Researcher: The target is the topoisomerase C-terminal repeat-containing protein of Trichlorobacter lovleyi, possibly just one domain: MSLKCPCCKEGQIEVREKNFFCENYVPEGGTEECNFILWRSDLEKFGRAKLTEEEAIKLIRGEQIELKGLKSKAGNKFDCRGELAEMVGLDEKKRWQVKFVFETERRVLGE

The starting nanobody, numbered sequentially along its chain, is: EVQLVESGGGVVQPGGSLRLSCVASRIIVSDYYIAWYRQTPGNQRDWLATIGRGGKIKYADSVKGRFTVSRDNAKNTVYLQMNSLRPEDTALYYCRDIEDDYWGQGTLVTVSS

Computed backbone of the complex, before any changes:
């Protein structure tokens, strides 16, 4: 399957057992190099099964996926949508991950 | 468990050449993206080159024209040929299986007069 990299916009995505990465991926290569890798295990710390190929394709195309039954560190369940984003971690390194998207409650009726 | 073992490091004069080897186990190097990095004390590892599935090779600008990556599939080995070596090439050189994030132990290259 041909899937264009969301980071460099040119490379093909390799589908591997543990991850999806751009053929141009250079980990720790500086700001000029493509850093796209998405781990199938990205959401496991939230109690979620590994990303399927179908889910990764939607994410890479810029679509959202449904995420149900996630667990916080305190063990509380929550639901949200997920989208692919380049995020800055606590170590200040940029990584591509599933970013949680929560619906903002709006009270347009009953005002 | 992937194992990568680098060898071929040593002491060489400026302008000299060395060939490093990266022997892999439990993976077939022709199906993987194998990269070379180097590290000086107190610094992060710097990417040098990658050889990918299908033999496509990419180099960092800092080593283009001086370093050449090649592969011998029969020996399951990736090579780094280093020519026109300079004192700033002194470093611990690593190979890396980038998709599984495994590193070799490194081989030391010292370039000094």
């Amino acid at each position: 399957m041909s899937l264009k990299c969301p980071c460099c916009k040119e490379g093909q995505i390799e589908v591997r057992e543990k991850n999806f990465f751009c053929e141009n991926y250079v980990p720790e290569g500086g700001t000029e190099e493509c850093n796209f890798i998405l781990w199938r295990s990205d959401l496991e710390k939230f109690g979620r099964a590994k990303l399927t190929e179908e889910e990764a394709i939607k994410l890479i195309r810029g679509e959202q996926i449904e995420l149900k039954g996630l667990k916080s560190k305190a063990g509380n369940k929550f639901d949200c949508r997920g989208e692919l984003a380049e995020m800055v971690g606590l170590d200040e390194k940029k990584r591509w991950q599933v970013k949680f998207v929560f619906e903002t409650e709006r009270r347009v009726l009953g005002e | 468990e992937v194992q990568l073992v680098e060898s071929g490091g040593g002491v060489v004069q400026p302008g000299g050449s060395l060939r490093l080897s990266c022997v892999a186990s439990r993976i077939i190097v022709s199906d993987y993206y194998i990269a070379w990095y180097r590290q000086t004390p107190g610094n992060q590892r710097d990417w040098l080159a990658t050889i990918g599935r299908g033999g496509k090779i990419k180099y960092a600008d800092s080593v283009k024209g001086r370093f050449t990556v090649s592969r011998d599939n029969a020996k399951n080995t990736v090579y780094l040929q280093m020519n026109s070596l300079r004192p700033e090439d002194t470093a611990l050189y690593y190979c890396r299986d980038i998709e599984d994030d495994y590193w070799g132990q490194g081989t030391l290259v010292t370039v000094s007069s």

Modeller: All structures and binding effects here are predicted from modelled interfaces, not measured.

Researcher: In the binder's CDR3, Ile98 packs against the target's Tyr25 and Pro27. Predict the outcome of Ile98→Lys on complex formation.

Modeller: It is predicted to be strongly disfavoured, and no reliable pose emerges. A charge probably suits that nonpolar patch poorly. The starting design remains our template, the best so far.

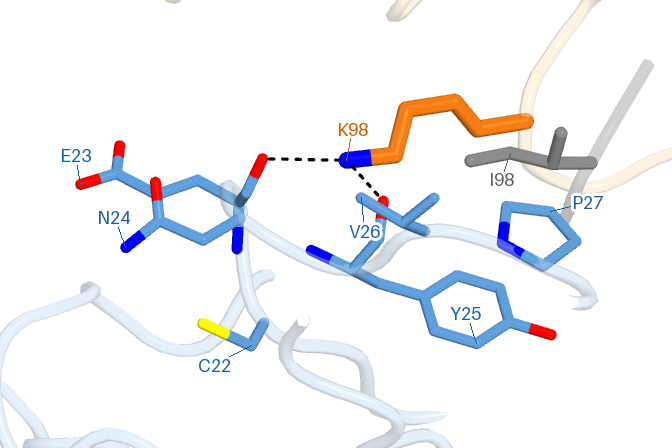
Ile98→Lys beside target residues Cys22 to Pro27, with the old side chain gray, the new one orange and the target blue. These views use one predicted model apiece and draw its polar contacts as dashes; the text goes by what most predictions agree on, which may be fewer bonds.

Researcher: Tyr32 in CDR1 only grazes the target's Arg16. After Tyr32→Phe, does the nanobody bind more or less avidly?

Modeller: Less avidly, the model suggests, with no dependable pose. The hydroxyl may matter, but such faint contact doesn't explain why.

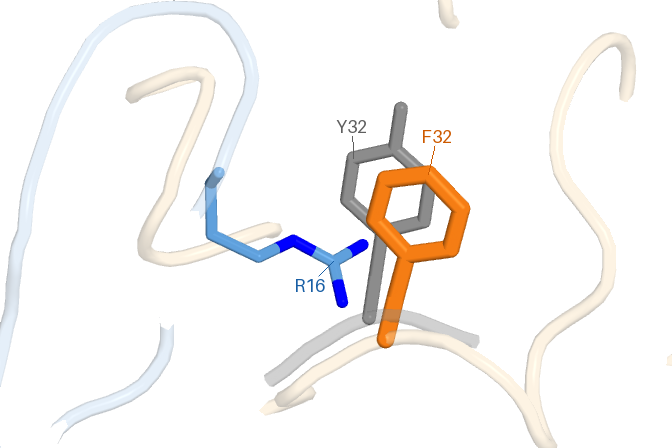
Tyr32→Phe near the target's Arg16.

Researcher: Glu99 in CDR3 packs against target Arg16 and Phe21, forms a salt bridge with Arg16, and makes a backbone hydrogen bond to Asn19. Can I order Glu99→Leu without losing binding?

Modeller: Yes, predicted binding holds steady, though the template keeps Glu99. Leucine retains the packing and backbone bond, but the pose shifts. The binder's Asp31 releases Arg16, while its Tyr32 hydrogen-bonds there. Its Tyr33 loses a hydrogen bond to target Glu14 but gains packing on Tyr25 and Pro27. These changes may cancel out.

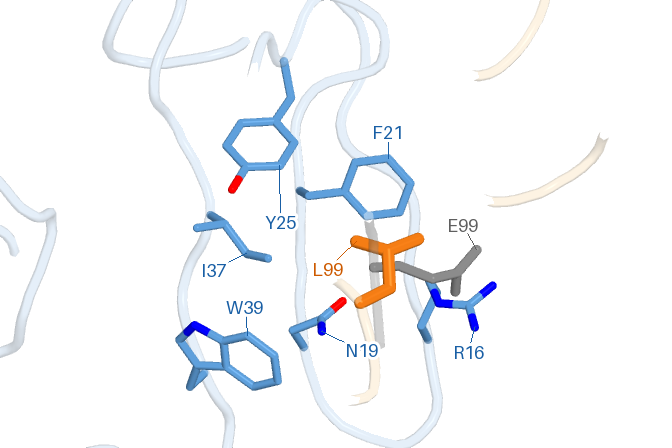
Glu99→Leu among target residues including Arg16, Asn19 and Phe21.

Researcher: Asp31 in CDR1 holds target Arg16 through a salt bridge and a backbone hydrogen bond. Tell me whether Asp31→Trp affects binding.

Modeller: It seems to: predicted binding weakens sharply, leaving no trustworthy pose. Losing the charge, adding a bulky ring, or both could be responsible.

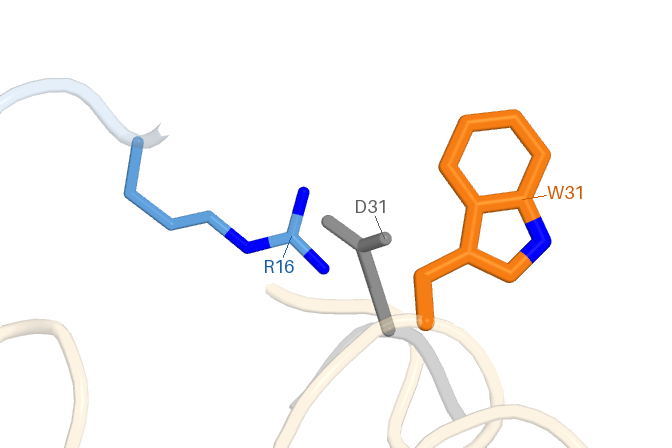
Asp31→Trp beside the target's Arg16.

Researcher: Asp100 in CDR3 just brushes target Lys18. What verdict would you give Asp100→Glu?

Modeller: Neutral; computed binding is flat. The longer side chain packs against Lys18 and forms a salt bridge, but the binder's Glu99 stops packing on Arg16, perhaps offsetting that. Asp100 stays.

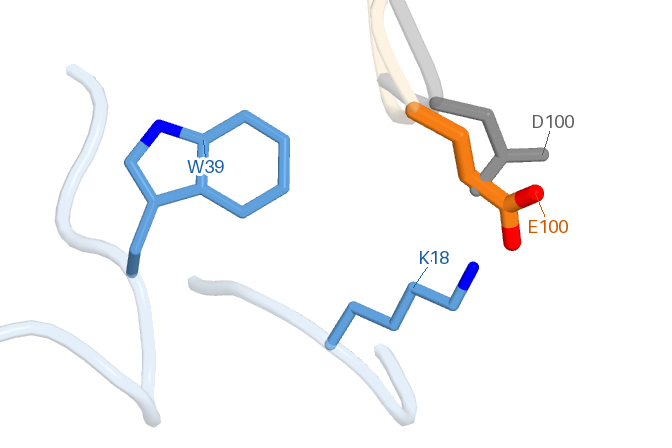
Asp100→Glu with the target's Lys18 and Trp39.

Researcher: Arg96 in CDR3 rests on target Pro27 and forms a salt bridge with Glu28. What does Arg96→Tyr do to complex formation?

Modeller: Complex formation is predicted to be favoured, so this mutant becomes the template. Tyrosine keeps the Pro27 contact without the salt bridge. Packing also appears between binder Arg53 and target Glu14, binder Ile98 and target Phe21, and binder Asp101 and target Trp39. Removing arginine may let the surfaces settle closer.

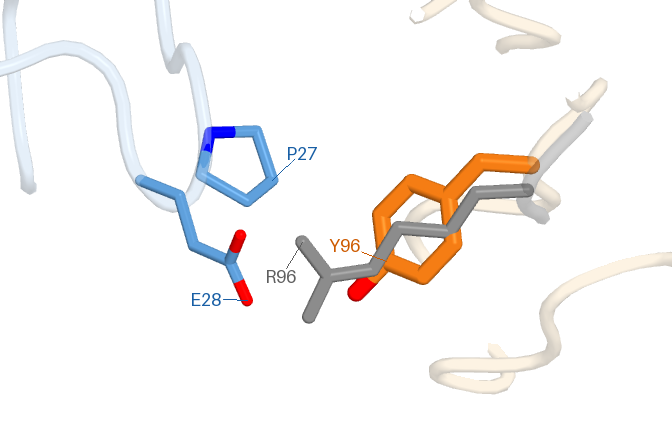
Arg96→Tyr beside the target's Pro27 and Glu28.

Researcher: In this template, Asp100 forms a salt bridge with target Lys18. Is binding more or less avid after Asp100→Phe?

Modeller: Less avid, by prediction. The ring hardly reaches Lys18, and binder Arg53 no longer packs on Glu14. Phenylalanine apparently offers little to replace the charge pair.

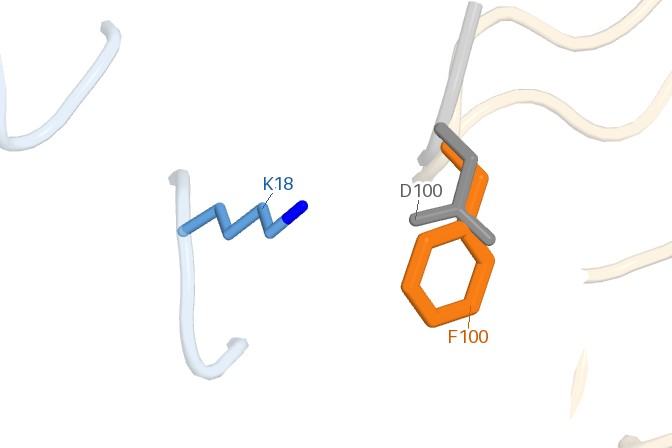
Asp100→Phe near the target's Lys18.

Researcher: With Asp100 now paired to Lys18, can I safely order Asp100→Glu on this template?

Modeller: No, predicted binding drops steeply. The salt bridge survives, although binder Arg53 again loses its packing on Glu14. Extra length may be awkward once aspartate already reaches Lys18, but the contacts don't account for so large a fall.

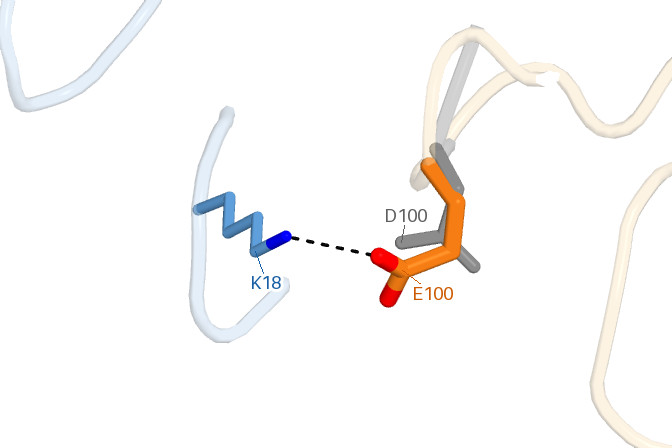
Asp100→Glu beside the target's Lys18.

Researcher: Arg53 in CDR2 packs on target Glu14 and forms a salt bridge with it, but lies near the like-charged Arg16. Does Arg53→His affect binding?

Modeller: It seems to: modelled binding weakens. Histidine makes only a hydrogen bond to Glu14. The charge pair is probably worth more than relief from Arg16's repulsion.

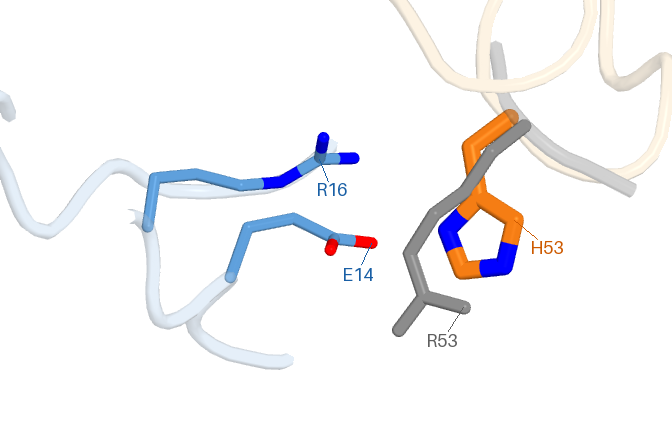
Arg53→His with the target's Glu14 and Arg16.

Researcher: Lys58 in CDR2 forms a salt bridge with target Glu33. What is your verdict on Lys58→Leu?

Modeller: Favourable; predicted binding goes up, and Leu58 joins Tyr96 in the template. Leucine packs against target Asn24, while the binder's Lys56 now packs on Glu23 and hydrogen-bonds to Asn24. That closer fit plausibly outweighs the lost salt bridge, since water competes with exposed charge pairs.

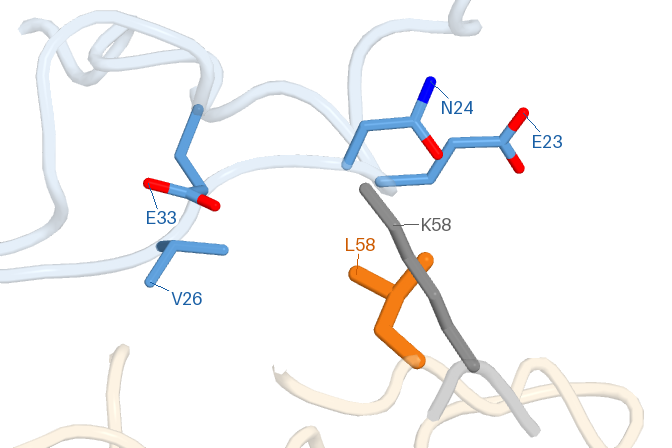
Lys58→Leu among the target's Glu23, Asn24, Val26 and Glu33.

Researcher: Its neighbour Ile57 has no lasting contact with the target. Predict the outcome of Ile57→Thr.

Modeller: Complex formation is predicted to be disfavoured. Threonine makes no stable contact either. Elsewhere, binder Asp31 loses its salt bridge to Arg16, binder Asp61 approaches the target's like-charged Glu32, and binder Glu99 gains packing on Phe21. The effect is presumably indirect, perhaps through support of CDR2.

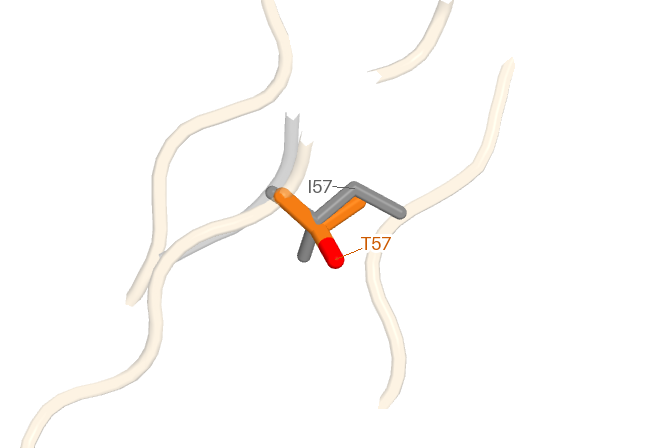
Ile57→Thr, with no target residue close enough to draw.

Researcher: Tyr33 in CDR1 packs against target Glu14, Phe21 and Glu23, and hydrogen-bonds to Glu14. After Tyr33→Phe, is binding more or less avid?

Modeller: Less avid, the prediction says. The ring keeps its packing, but the hydrogen bond goes, as does binder Lys56's packing on Glu23. The hydroxyl likely helps anchor the ring beside these acidic residues.

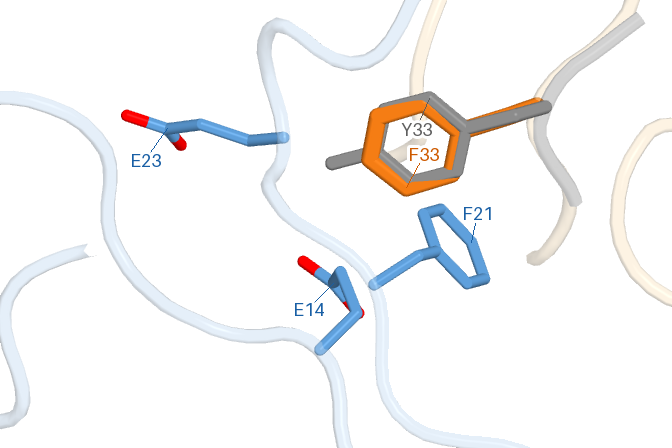
Tyr33→Phe against the target's Glu14, Phe21 and Glu23.

Researcher: Asp100 still pairs with target Lys18. With Leu58 in place, can I order Asp100→Glu without worry?

Modeller: No, binding is expected to drop. The salt bridge persists and no other contact changes, so the cause is unclear. Glutamate has been tolerated only where aspartate wasn't already making that bridge.

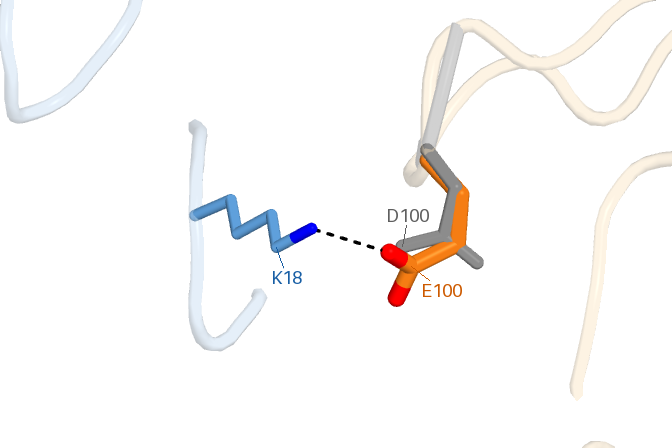
Asp100→Glu next to the target's Lys18.

Researcher: Tyr96 lies against target Pro27. Tell me whether Tyr96→Asn affects binding.

Modeller: It doesn't appear to in the model, and the template keeps tyrosine. Asparagine scarcely meets Pro27, while binder Glu99 gains packing on Phe21 and binder Asp61 nears Glu32. The earlier gain here may therefore owe more to removing arginine than to adding a ring.

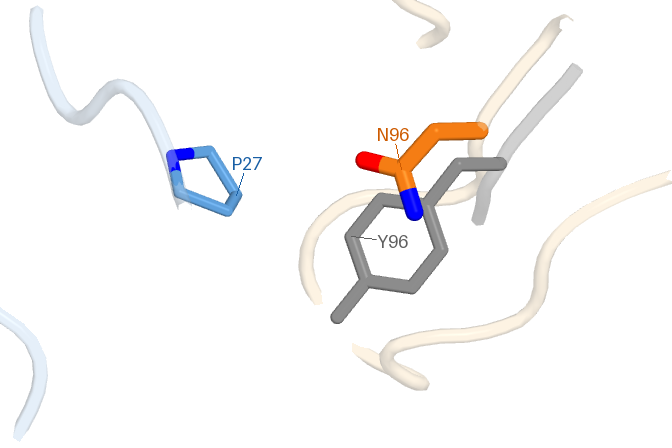
Tyr96→Asn near the target's Pro27.

Researcher: Arg53 still has its salt bridge to target Glu14, close to Arg16. What verdict does Arg53→His get on the present template?

Modeller: Unfavourable; computed binding goes down. A hydrogen bond again replaces the salt bridge, and binder Asp31 also loses its charge pairing with Arg16. Glu14 seems to prefer a long, positive partner.

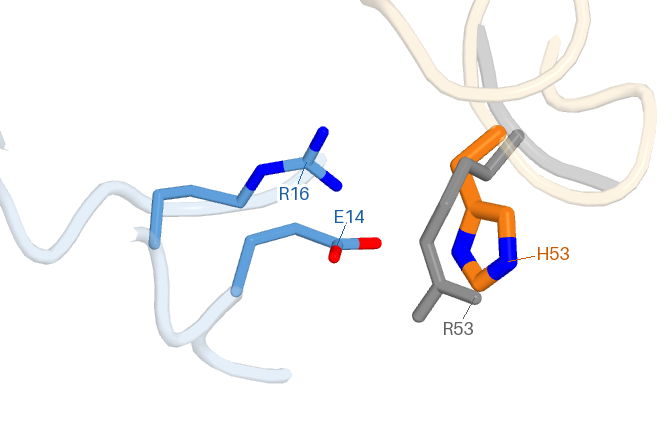
Arg53→His beside the target's Glu14 and Arg16.

Researcher: Glu99 packs on target Arg16, pairs with its charge, and keeps the backbone bond to Asn19. Predict the outcome of Glu99→Asp.

Modeller: Complex formation is predicted to be disfavoured. Aspartate retains both polar interactions but packs on Phe21 instead of Arg16. Since leucine kept the Arg16 packing and was tolerated, that contact may matter more than charge, though leucine was in an earlier template and shifted the pose.

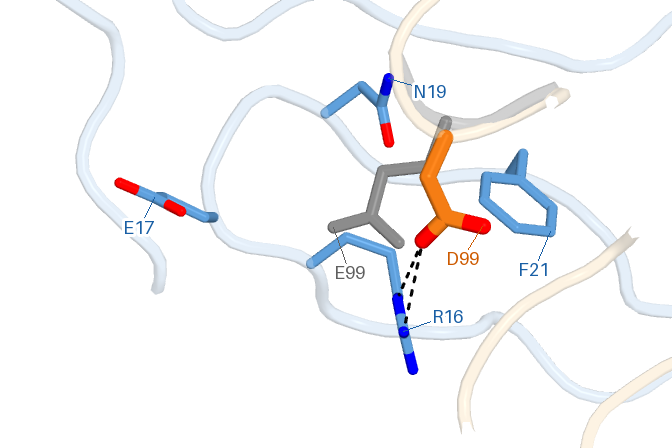
Glu99→Asp with the target's Arg16, Glu17, Asn19 and Phe21.

Researcher: Ile28 in CDR1 makes no persistent contact with the target. Does Ile28→Asp give more or less avid binding?

Modeller: More avid, by prediction, so it enters the template. Aspartate makes no steady contact either, and the only change is binder Asp61 approaching the like-charged Glu32. The contacts leave this gain unexplained.

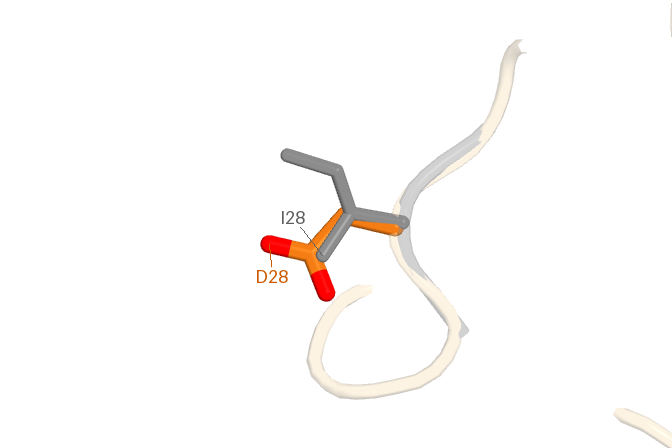
Ile28→Asp, with no target residue near enough to show.

Researcher: Which design is best overall?

Modeller: The one carrying Arg96→Tyr, Lys58→Leu and Ile28→Asp. It is predicted to bind far better than the start, with a confidently modelled interface: EVQLVESGGGVVQPGGSLRLSCVASRIDVSDYYIAWYRQTPGNQRDWLATIGRGGKILYADSVKGRFTVSRDNAKNTVYLQMNSLRPEDTALYYCYDIEDDYWGQGTLVTVSS

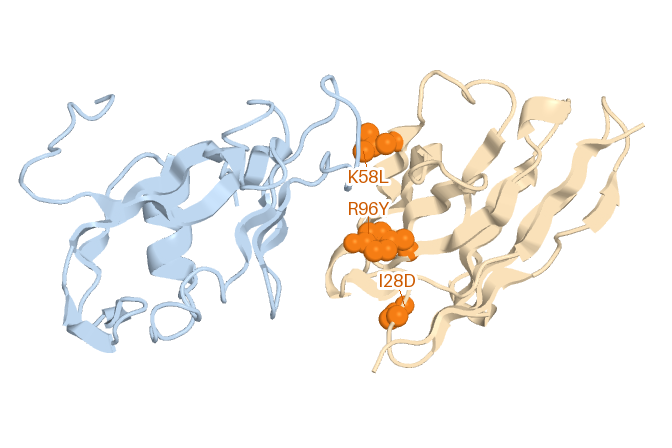
The final complex, with the target pale blue, the binder pale orange and side chains that differ from the start as orange spheres.

Researcher: What does this target want from a binder?

Modeller: The predictions favour a hydrophobic side chain at binder position 98, against target Phe21, Tyr25 and Pro27, and tyrosine at 33, packing on Phe21 and hydrogen-bonding to Glu14. Around these they favour matched charges: Asp31 and Glu99 for target Arg16, Arg53 for Glu14, and the short Asp100 for Lys18. Leucine is also tolerated at 99.

At 96 and 58, uncharged residues fare better than the original salt bridges, with Leu58 on target Asn24 and binder Lys56 engaging Glu23 and Asn24. In the framework, Tyr37 bonds to the backbone of target Pro27 and Trp47 packs on Val26 and Glu33, though neither was varied. Asp28 is favoured for unclear reasons.

The predictions argue against lysine at 98, bulky rings at 31 or 100, histidine at 53, threonine at 57, and removing the hydroxyl of Tyr32 or Tyr33. They also discourage shortening Glu99, or lengthening Asp100 once it reaches Lys18: keeping a salt bridge does not guarantee keeping predicted binding.